The nanobody covers a mostly helical surface of its target, a partial-length DnaK suppressor-like protein from Desulfuromonas. Leucines and a phenylalanine lie among several arginines there, with a short loop alongside and another leucine contributed by a helix near the C-terminus. All the structures and binding verdicts that follow are computed, and none has been measured.

Target sequence: MNKSQRQRIKRRIEAQLTCFERQARQGQLSRGDLLRSFRLRSALARVDSESFGRCLRCEQPLNFDLLQNHPERMICGECLNRS

Starting nanobody: QVQLQESGGGLVQAGGSLRLSCAASGSIFSISVMGWYRQAPGKQRELLASINILGDTLYADSVKDRFTISRDNAKNTVYLQINSLKPEDTAVYYCNSGRETPLGTRYDYWGQGTQVTVSS

Folding the sequences together gives this model.
């Protein structure tokens, strides 16, 4: 994943966290979004690392479109299906 | 079986303080996002504070300066210190534990709640 792609993902994470944090401050964040917000914080901390965007199970690169919509994702679709 | 047990509620005068506790059974404490919610009669349940295993926290603005969430990993317990209590804080307070597996399965556990009543 190139630097431009990483920056696009970073900006999407930051925007989503701003939205979730506002909802949390208003007491209105759903439980699912709460869990996702903590995973997004972890993703933001890792986004500039070389390991970011690789499946934890098989180490293959995660799909860029998947990461744009779900940057907290750490397992590829193939490894999810093997369960 | 995951179990959450709240304690520490009660009747308190305005301006007082309480410390709520949530004891969690088993390994759920080490892998979950723990949270405190409250629900007053006729109102929706609202998030107050949450904390993960790393100690990262979120607070609702309505309670940010008066409530503090903390955790004791040795006791598998999460606390909510609630200070400067107002009659508006009267509610049932719930502990929540949530996690999502890598397969997308979501686990979501609630305690039975503990009543906090603040008199004027």
């Amino acid at each position: 994943m190139n630097k431009s792609q990483r920056q696009r993902i970073k900006r999407r994470i930051e925007a989503q966290l701003t939205c979730f944090e506002r909802q949390a401050r208003q007491g209105q964040l759903s439980r699912g979004d709460l869990l996702r917000s903590f995973r997004l914080r972890s993703a933001l901390a890792r986004v500039d690392s070389e390991s970011f965007g690789r499946c934890l199970r098989c180490e293959q690169p995660l799909n860029f479109d998947l990461l744009q919509n779900h940057p907290e994702r750490m397992i590829c679709g193939e490894c999810l299906n093997r369960s | 079986q995951v179990q959450l047990q709240e304690s520490g509620g009660g009747l308190v005068q305005a301006g007082g303080s309480l410390r709520l506790s949530c004891a969690a059974s088993g390994s759920i404490f080490s892998i979950s996002v723990m949270g405190w919610y409250r629900q007053a009669p006729g109102k929706q349940r609202e998030l107050l504070a949450s904390i993960n295993i790393l100690g990262d926290t979120l607070y609702a603005d309505s309670v940010k300066d008066r409530f503090t969430i903390s955790r004791d990993n040795a006791k598998n317990t999460v606390y909510l210190q609630i200070n400067s209590l107002k009659p508006e804080d009267t509610a049932v307070y719930y502990c929540n534990s949530g996690r999502e597996t890598p397969l997308g399965t979501r686990y979501d556990y609630w305690g039975q709640g503990t009543q906090v009543t603040v008199s004027s």

Numbering runs sequentially along each chain, with no antibody numbering scheme. At the start, binder Val33 rests against target Leu34, Leu35 and Phe38, and much of CDR2 also leans on Phe38. Binder Asp61, Glu100 and Asp108 form salt bridges with target Arg25, Arg39 and Arg31, respectively. Every replacement is made in the binder, and each design is built on the best design so far and compared with it.

Once isoleucine 51 to valine in CDR2 and arginine 99 to isoleucine in CDR3 are introduced, the binder is predicted to bind more weakly. Ile51 only grazes target Phe38, and Arg99 only grazes target Leu35, yet the variant has no reliable pose. Such marginal contacts do not explain the loss. The starting sequence stays.

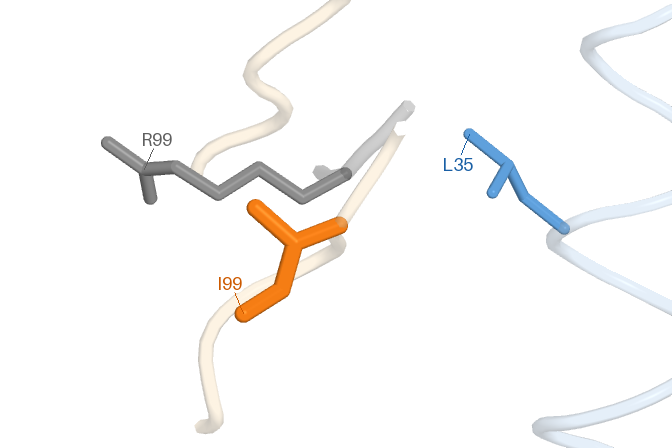
Arginine 99 to isoleucine beside target Leu35, with the old side chain gray, the new one orange and target residues blue, as in all the close-ups. These views use one predicted model apiece and draw its polar contacts as dashes; the text follows the consensus of the predictions, so the two can differ.

Changing serine 50 to glycine and asparagine 52 to aspartate, both in CDR2, is predicted to favor binding. Ser50 lies against target Leu34 and Phe38, which glycine hardly reaches, while Asp52 keeps the contact with Phe38. Framework Leu47 gains contacts with target Ala24, Gly27 and Leu29. Removing the serine side chain may let this face settle closer, and aspartate may suit the arginine-rich surroundings. Both replacements are carried forward.

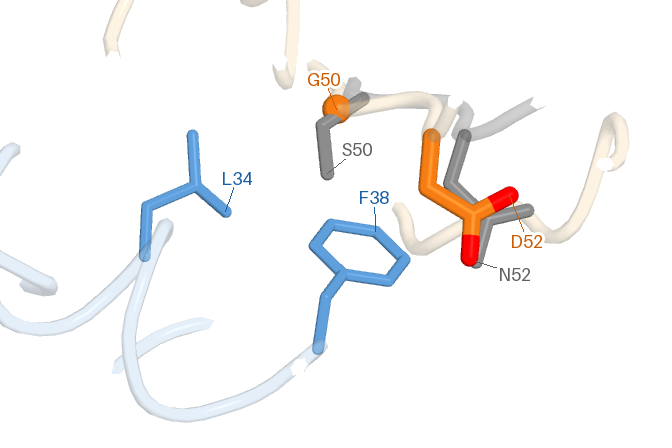
Serine 50 to glycine and asparagine 52 to aspartate, with target Leu34 and Phe38.

With leucine 58 to glutamate in CDR2 and glycine 98 to aspartate in CDR3, the target is predicted to be engaged far less well than by the best design so far. Leu58 sits against target Ala24, Leu34 and Phe38, and Gly98 brushes target Arg31 and Leu35. No dependable pose remains. Carboxylates are costly to bury against nonpolar side chains, which could be the trouble at either site, and both are dropped.

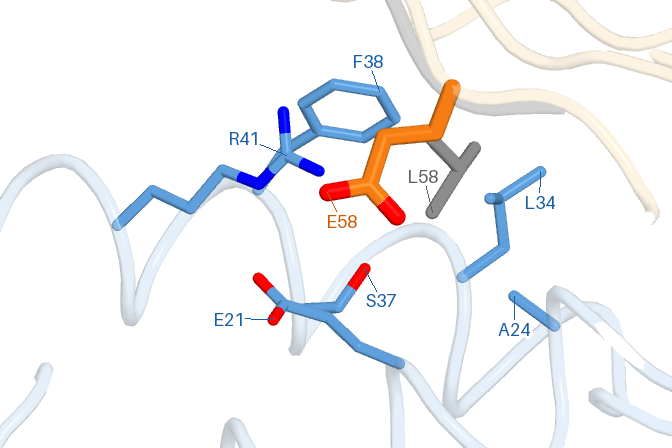
Leucine 58 to glutamate, overlaid on the earlier pose, among target residues including Ala24, Leu34 and Phe38.

The design carrying glycine 50 to threonine and isoleucine 51 to tyrosine is classed as sharply reducing predicted affinity. The old residues make only glancing contact, Gly50 with target Leu34 and Phe38 and Ile51 with Phe38, and the new pair cannot be placed confidently. A branched threonine may crowd the target, or tyrosine may disturb the CDR2 strand. Neither is kept.

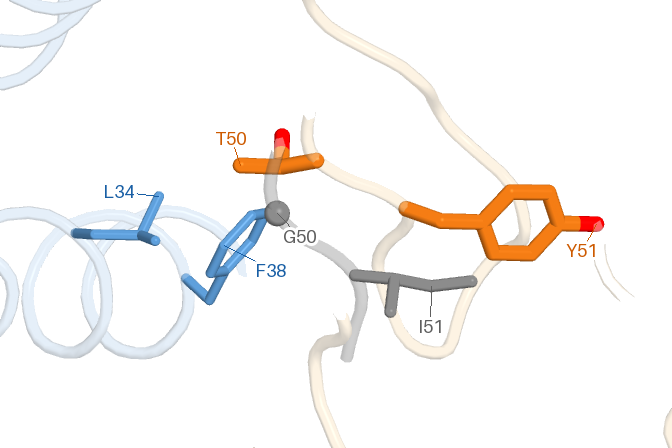
Glycine 50 to threonine and isoleucine 51 to tyrosine, near target Leu34 and Phe38.

After tyrosine 107 to asparagine and tyrosine 109 to tryptophan in CDR3, the modelled binding is weaker. Neither position touches the target consistently, before or after, so the contacts offer no explanation. An effect on the shape of the loop is possible. Both tyrosines stay.

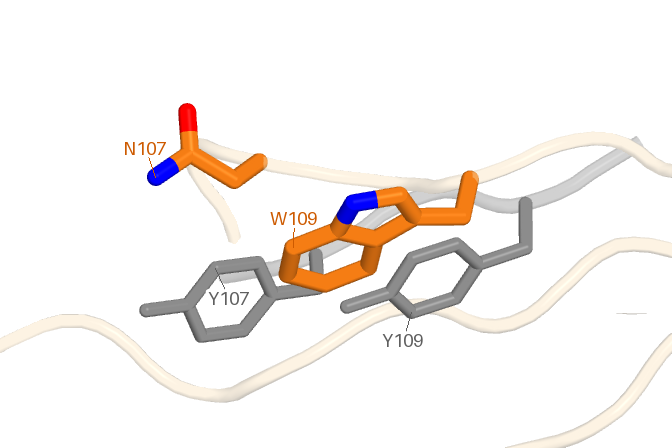
Tyrosine 107 to asparagine and tyrosine 109 to tryptophan, with no target residue near enough to draw.

Valine 33 to phenylalanine in CDR1, together with asparagine 96 to tryptophan in CDR3, comes out as unfavorable in the prediction. Phe33 keeps target Leu35 and Phe38 but loses Leu34, while Trp96 keeps target Arg31 and picks up Leu34. Some contacts appear elsewhere, but binder Leu47 no longer rests on Leu34, nor binder Asp108 on Arg31. The large rings seem to rearrange the fit without improving it, and they are discarded.

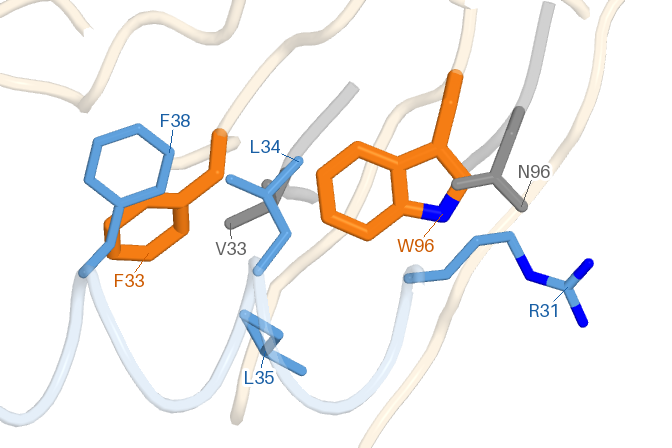
Valine 33 to phenylalanine and asparagine 96 to tryptophan, with target Arg31, Leu34, Leu35 and Phe38.

With leucine 58 to isoleucine and glycine 98 to isoleucine in place, the target is expected to be held more tightly than by the best design so far. Ile58 retains target Ala24 and Phe38 and trades Leu34 for Glu21. Ile98 packs against target Arg31 and Leu35, which glycine only skimmed, and binder Glu100 adds a backbone hydrogen bond to target Arg39. Filling the space beside a leucine and an arginine's hydrocarbon stem is a plausible gain, though the two replacements cannot be separated. Both are adopted.

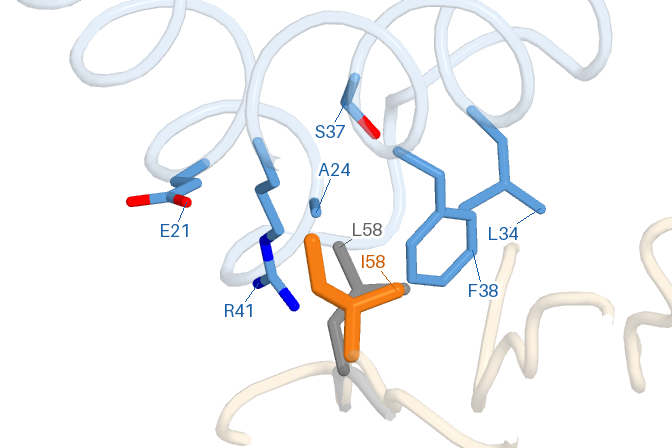
Leucine 58 to isoleucine, with target residues including Glu21, Ala24, Leu34 and Phe38.

Combining glycine 50 to tyrosine with leucine 103 to valine and aspartate 108 to threonine in CDR3 is rated as strongly lowering predicted affinity. The model loses any trustworthy pose. Tyrosine probably needs more room than target Leu34 and Phe38 allow, but the design also shortens the side chain touching target Leu80 and removes the charge paired with target Arg31. All three are set aside.

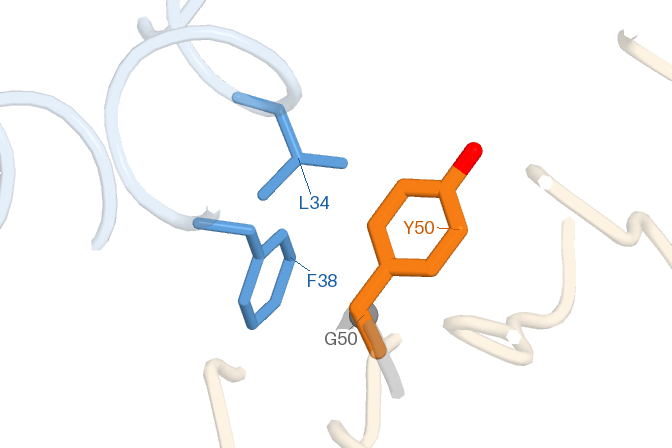
Glycine 50 to tyrosine beside target Leu34 and Phe38.

When isoleucine 98 to aspartate and leucine 103 to aspartate are introduced, the binder is predicted to become much weaker. It also takes a different pose. Asp98 still touches target Leu35 and forms a salt bridge with target Arg39, but gives up Arg31, and Asp103 loses the contact with target Leu80. The new ion pair apparently cannot make up for the lost nonpolar packing, so Ile98 and Leu103 remain.

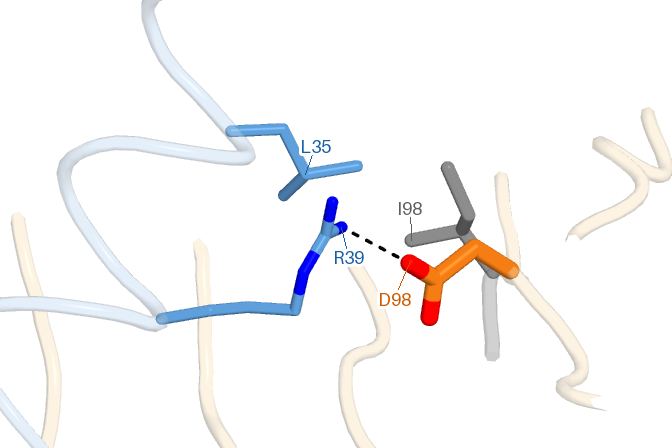
Isoleucine 98 to aspartate with target Leu35 and Arg39, the earlier binder overlaid on this design's pose.

Isoleucine 53 to threonine in CDR2, asparagine 96 to threonine and arginine 99 to tyrosine are together computed to be favorable. Thr96 adds a hydrogen bond to the existing contact with target Arg31. Position 53 has no lasting target contact either way, and Tyr99 loses the arginine's faint touch on target Leu35. Framework Tyr37 now hydrogen-bonds to the backbone of target Leu29 and Arg31, binder Ile58 swaps target Ala24 for Leu34, and binder Leu47 leaves Leu34. Better seating around Arg31 may help, as may shedding a positive charge. All three are carried forward.

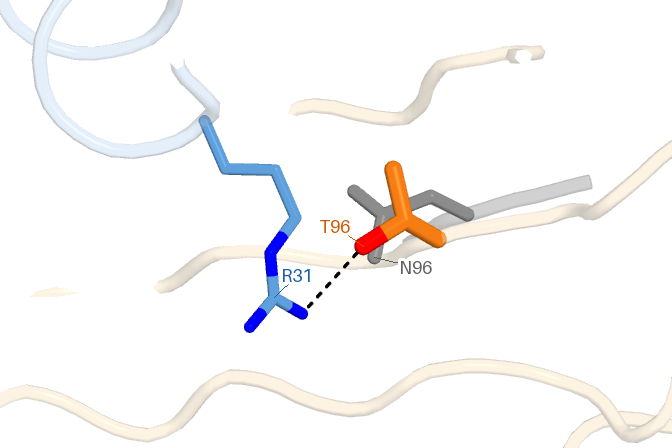
Asparagine 96 to threonine next to target Arg31.

With tyrosine 59 to leucine in CDR2 and threonine 96 to alanine, the target is predicted to be engaged about as well as by the best design so far. Tyr59 brushes target Ala24 and Arg25, and leucine brushes only Ala24. Ala96 still touches target Arg31 without the hydrogen bond, while binder Leu47 regains target Leu34. That bond therefore looks dispensable, unless the other changes offset its loss. Tyr59 and Thr96 are retained.

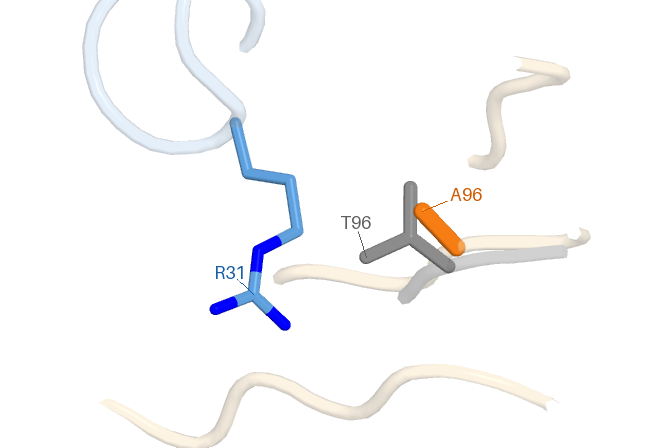
Threonine 96 to alanine next to target Arg31.

The design with leucine 103 to isoleucine and aspartate 108 to leucine is classed as roughly neutral for predicted affinity. Ile103 meets target Leu80 as leucine does. Leu108 cannot form the salt bridge with target Arg31 but still lies against it, suggesting that packing can substitute for charge pairing here. The pair is not taken forward.

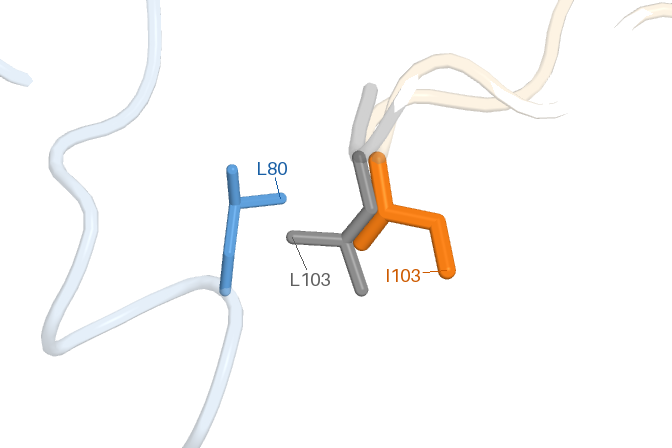
Leucine 103 to isoleucine against target Leu80.

Once valine 33 to lysine and methionine 34 to tryptophan are introduced in CDR1, the binder is expected to be far weaker. Val33 nestles among target Leu34, Leu35 and Phe38, while binder Met34 scarcely meets target Leu34. No convincing pose is found. Lysine would bring a positive charge into a nonpolar patch flanked by arginines, and tryptophan may strain the nanobody's own core. Both are dropped.

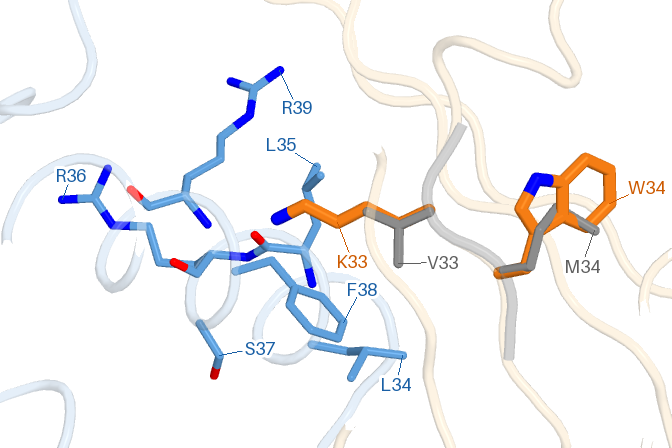
Valine 33 to lysine and methionine 34 to tryptophan, overlaid on the earlier pose, with target residues including Leu34, Leu35 and Phe38.

Changing glycine 50 to proline and isoleucine 98 to threonine is modelled as unfavorable. Pro50 makes fuller contact with target Leu34 and Phe38, and Thr98 keeps target Leu35 while hydrogen-bonding to Arg31 in place of packing on it. Despite some new contacts nearby, binder Tyr37 loses its hydrogen bonds to the target backbone and binder Leu47 leaves target Ala24. The framework seems to be nudged out of position, and neither replacement is kept.

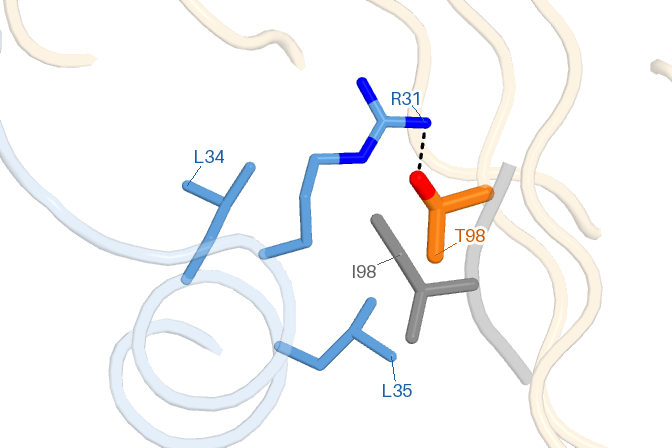
Isoleucine 98 to threonine, with target Arg31, Leu34 and Leu35.

With isoleucine 51 to tryptophan and tyrosine 59 to proline in place, the target is predicted to be bound much more poorly than by the best design so far. Ile51 and Tyr59 only skirt the target, at Phe38 and at Ala24 and Arg25 respectively, yet the pose becomes unreliable. The cause may be internal, since tryptophan is bulky and proline lacks the backbone NH that a strand uses for pairing. The pair is discarded.

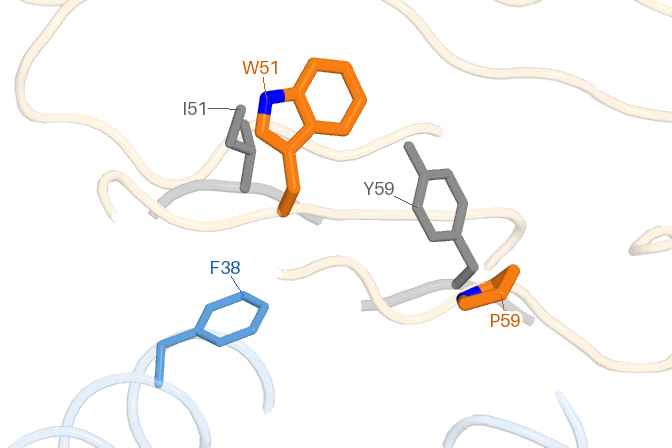
Isoleucine 51 to tryptophan and tyrosine 59 to proline, with target Phe38.

The design bearing glycine 50 to leucine and tyrosine 59 to histidine is classed as greatly reducing predicted affinity. Gly50 lightly touches target Leu34 and Phe38, and Tyr59 target Ala24 and Arg25, but the variant has no credible pose. Crowding at 50 would fit the other enlargements there, although histidine may share the blame. Neither is retained.

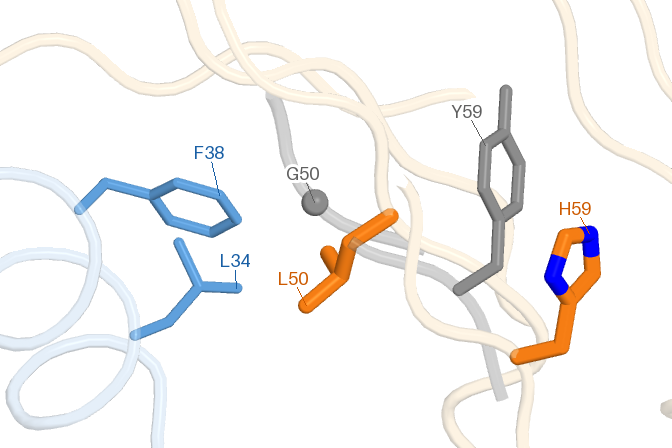
Glycine 50 to leucine and tyrosine 59 to histidine, with target Leu34 and Phe38.

The best design overall is the one that introduces Thr53, Thr96 and Tyr99, having inherited Gly50, Asp52, Ile58 and Ile98. It is predicted to bind far better than the starting nanobody, with a confidently modelled interface.

Final nanobody: QVQLQESGGGLVQAGGSLRLSCAASGSIFSISVMGWYRQAPGKQRELLAGIDTLGDTIYADSVKDRFTISRDNAKNTVYLQINSLKPEDTAVYYCTSIYETPLGTRYDYWGQGTQVTVSS

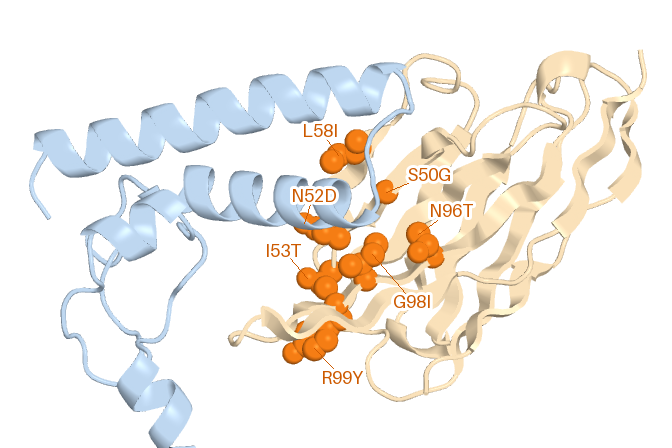
The whole final complex, with the target pale blue, the binder pale orange and side chains that differ from the start as orange spheres.

For this target, the predictions favor medium-sized aliphatic side chains over its Leu34, Leu35 and Phe38: binder Val33, Ile58 and Ile98, with glycine leaving room at 50. Leucine or isoleucine at binder 103 covers target Leu80, and framework Leu47 lies along target Ala24, Gly27 and Leu29. Target Arg31 is surrounded by binder Tyr37, Thr96, Ile98, Asp108 and Trp110. A small residue suits 96, and close packing around this arginine appears to matter more than the hydrogen bond from 96 or the salt bridge from 108. Acidic residues fit at the edges, where binder Asp56 and Glu100 pair with target Arg41 and Arg39.

The predictions argue against charges at binder 33, 58, 98 or 103, large rings at 33 and 96, enlarging Gly50, replacing Ile51, and proline at 59. Because every replacement is tested alongside others, these preferences are inferences from combinations.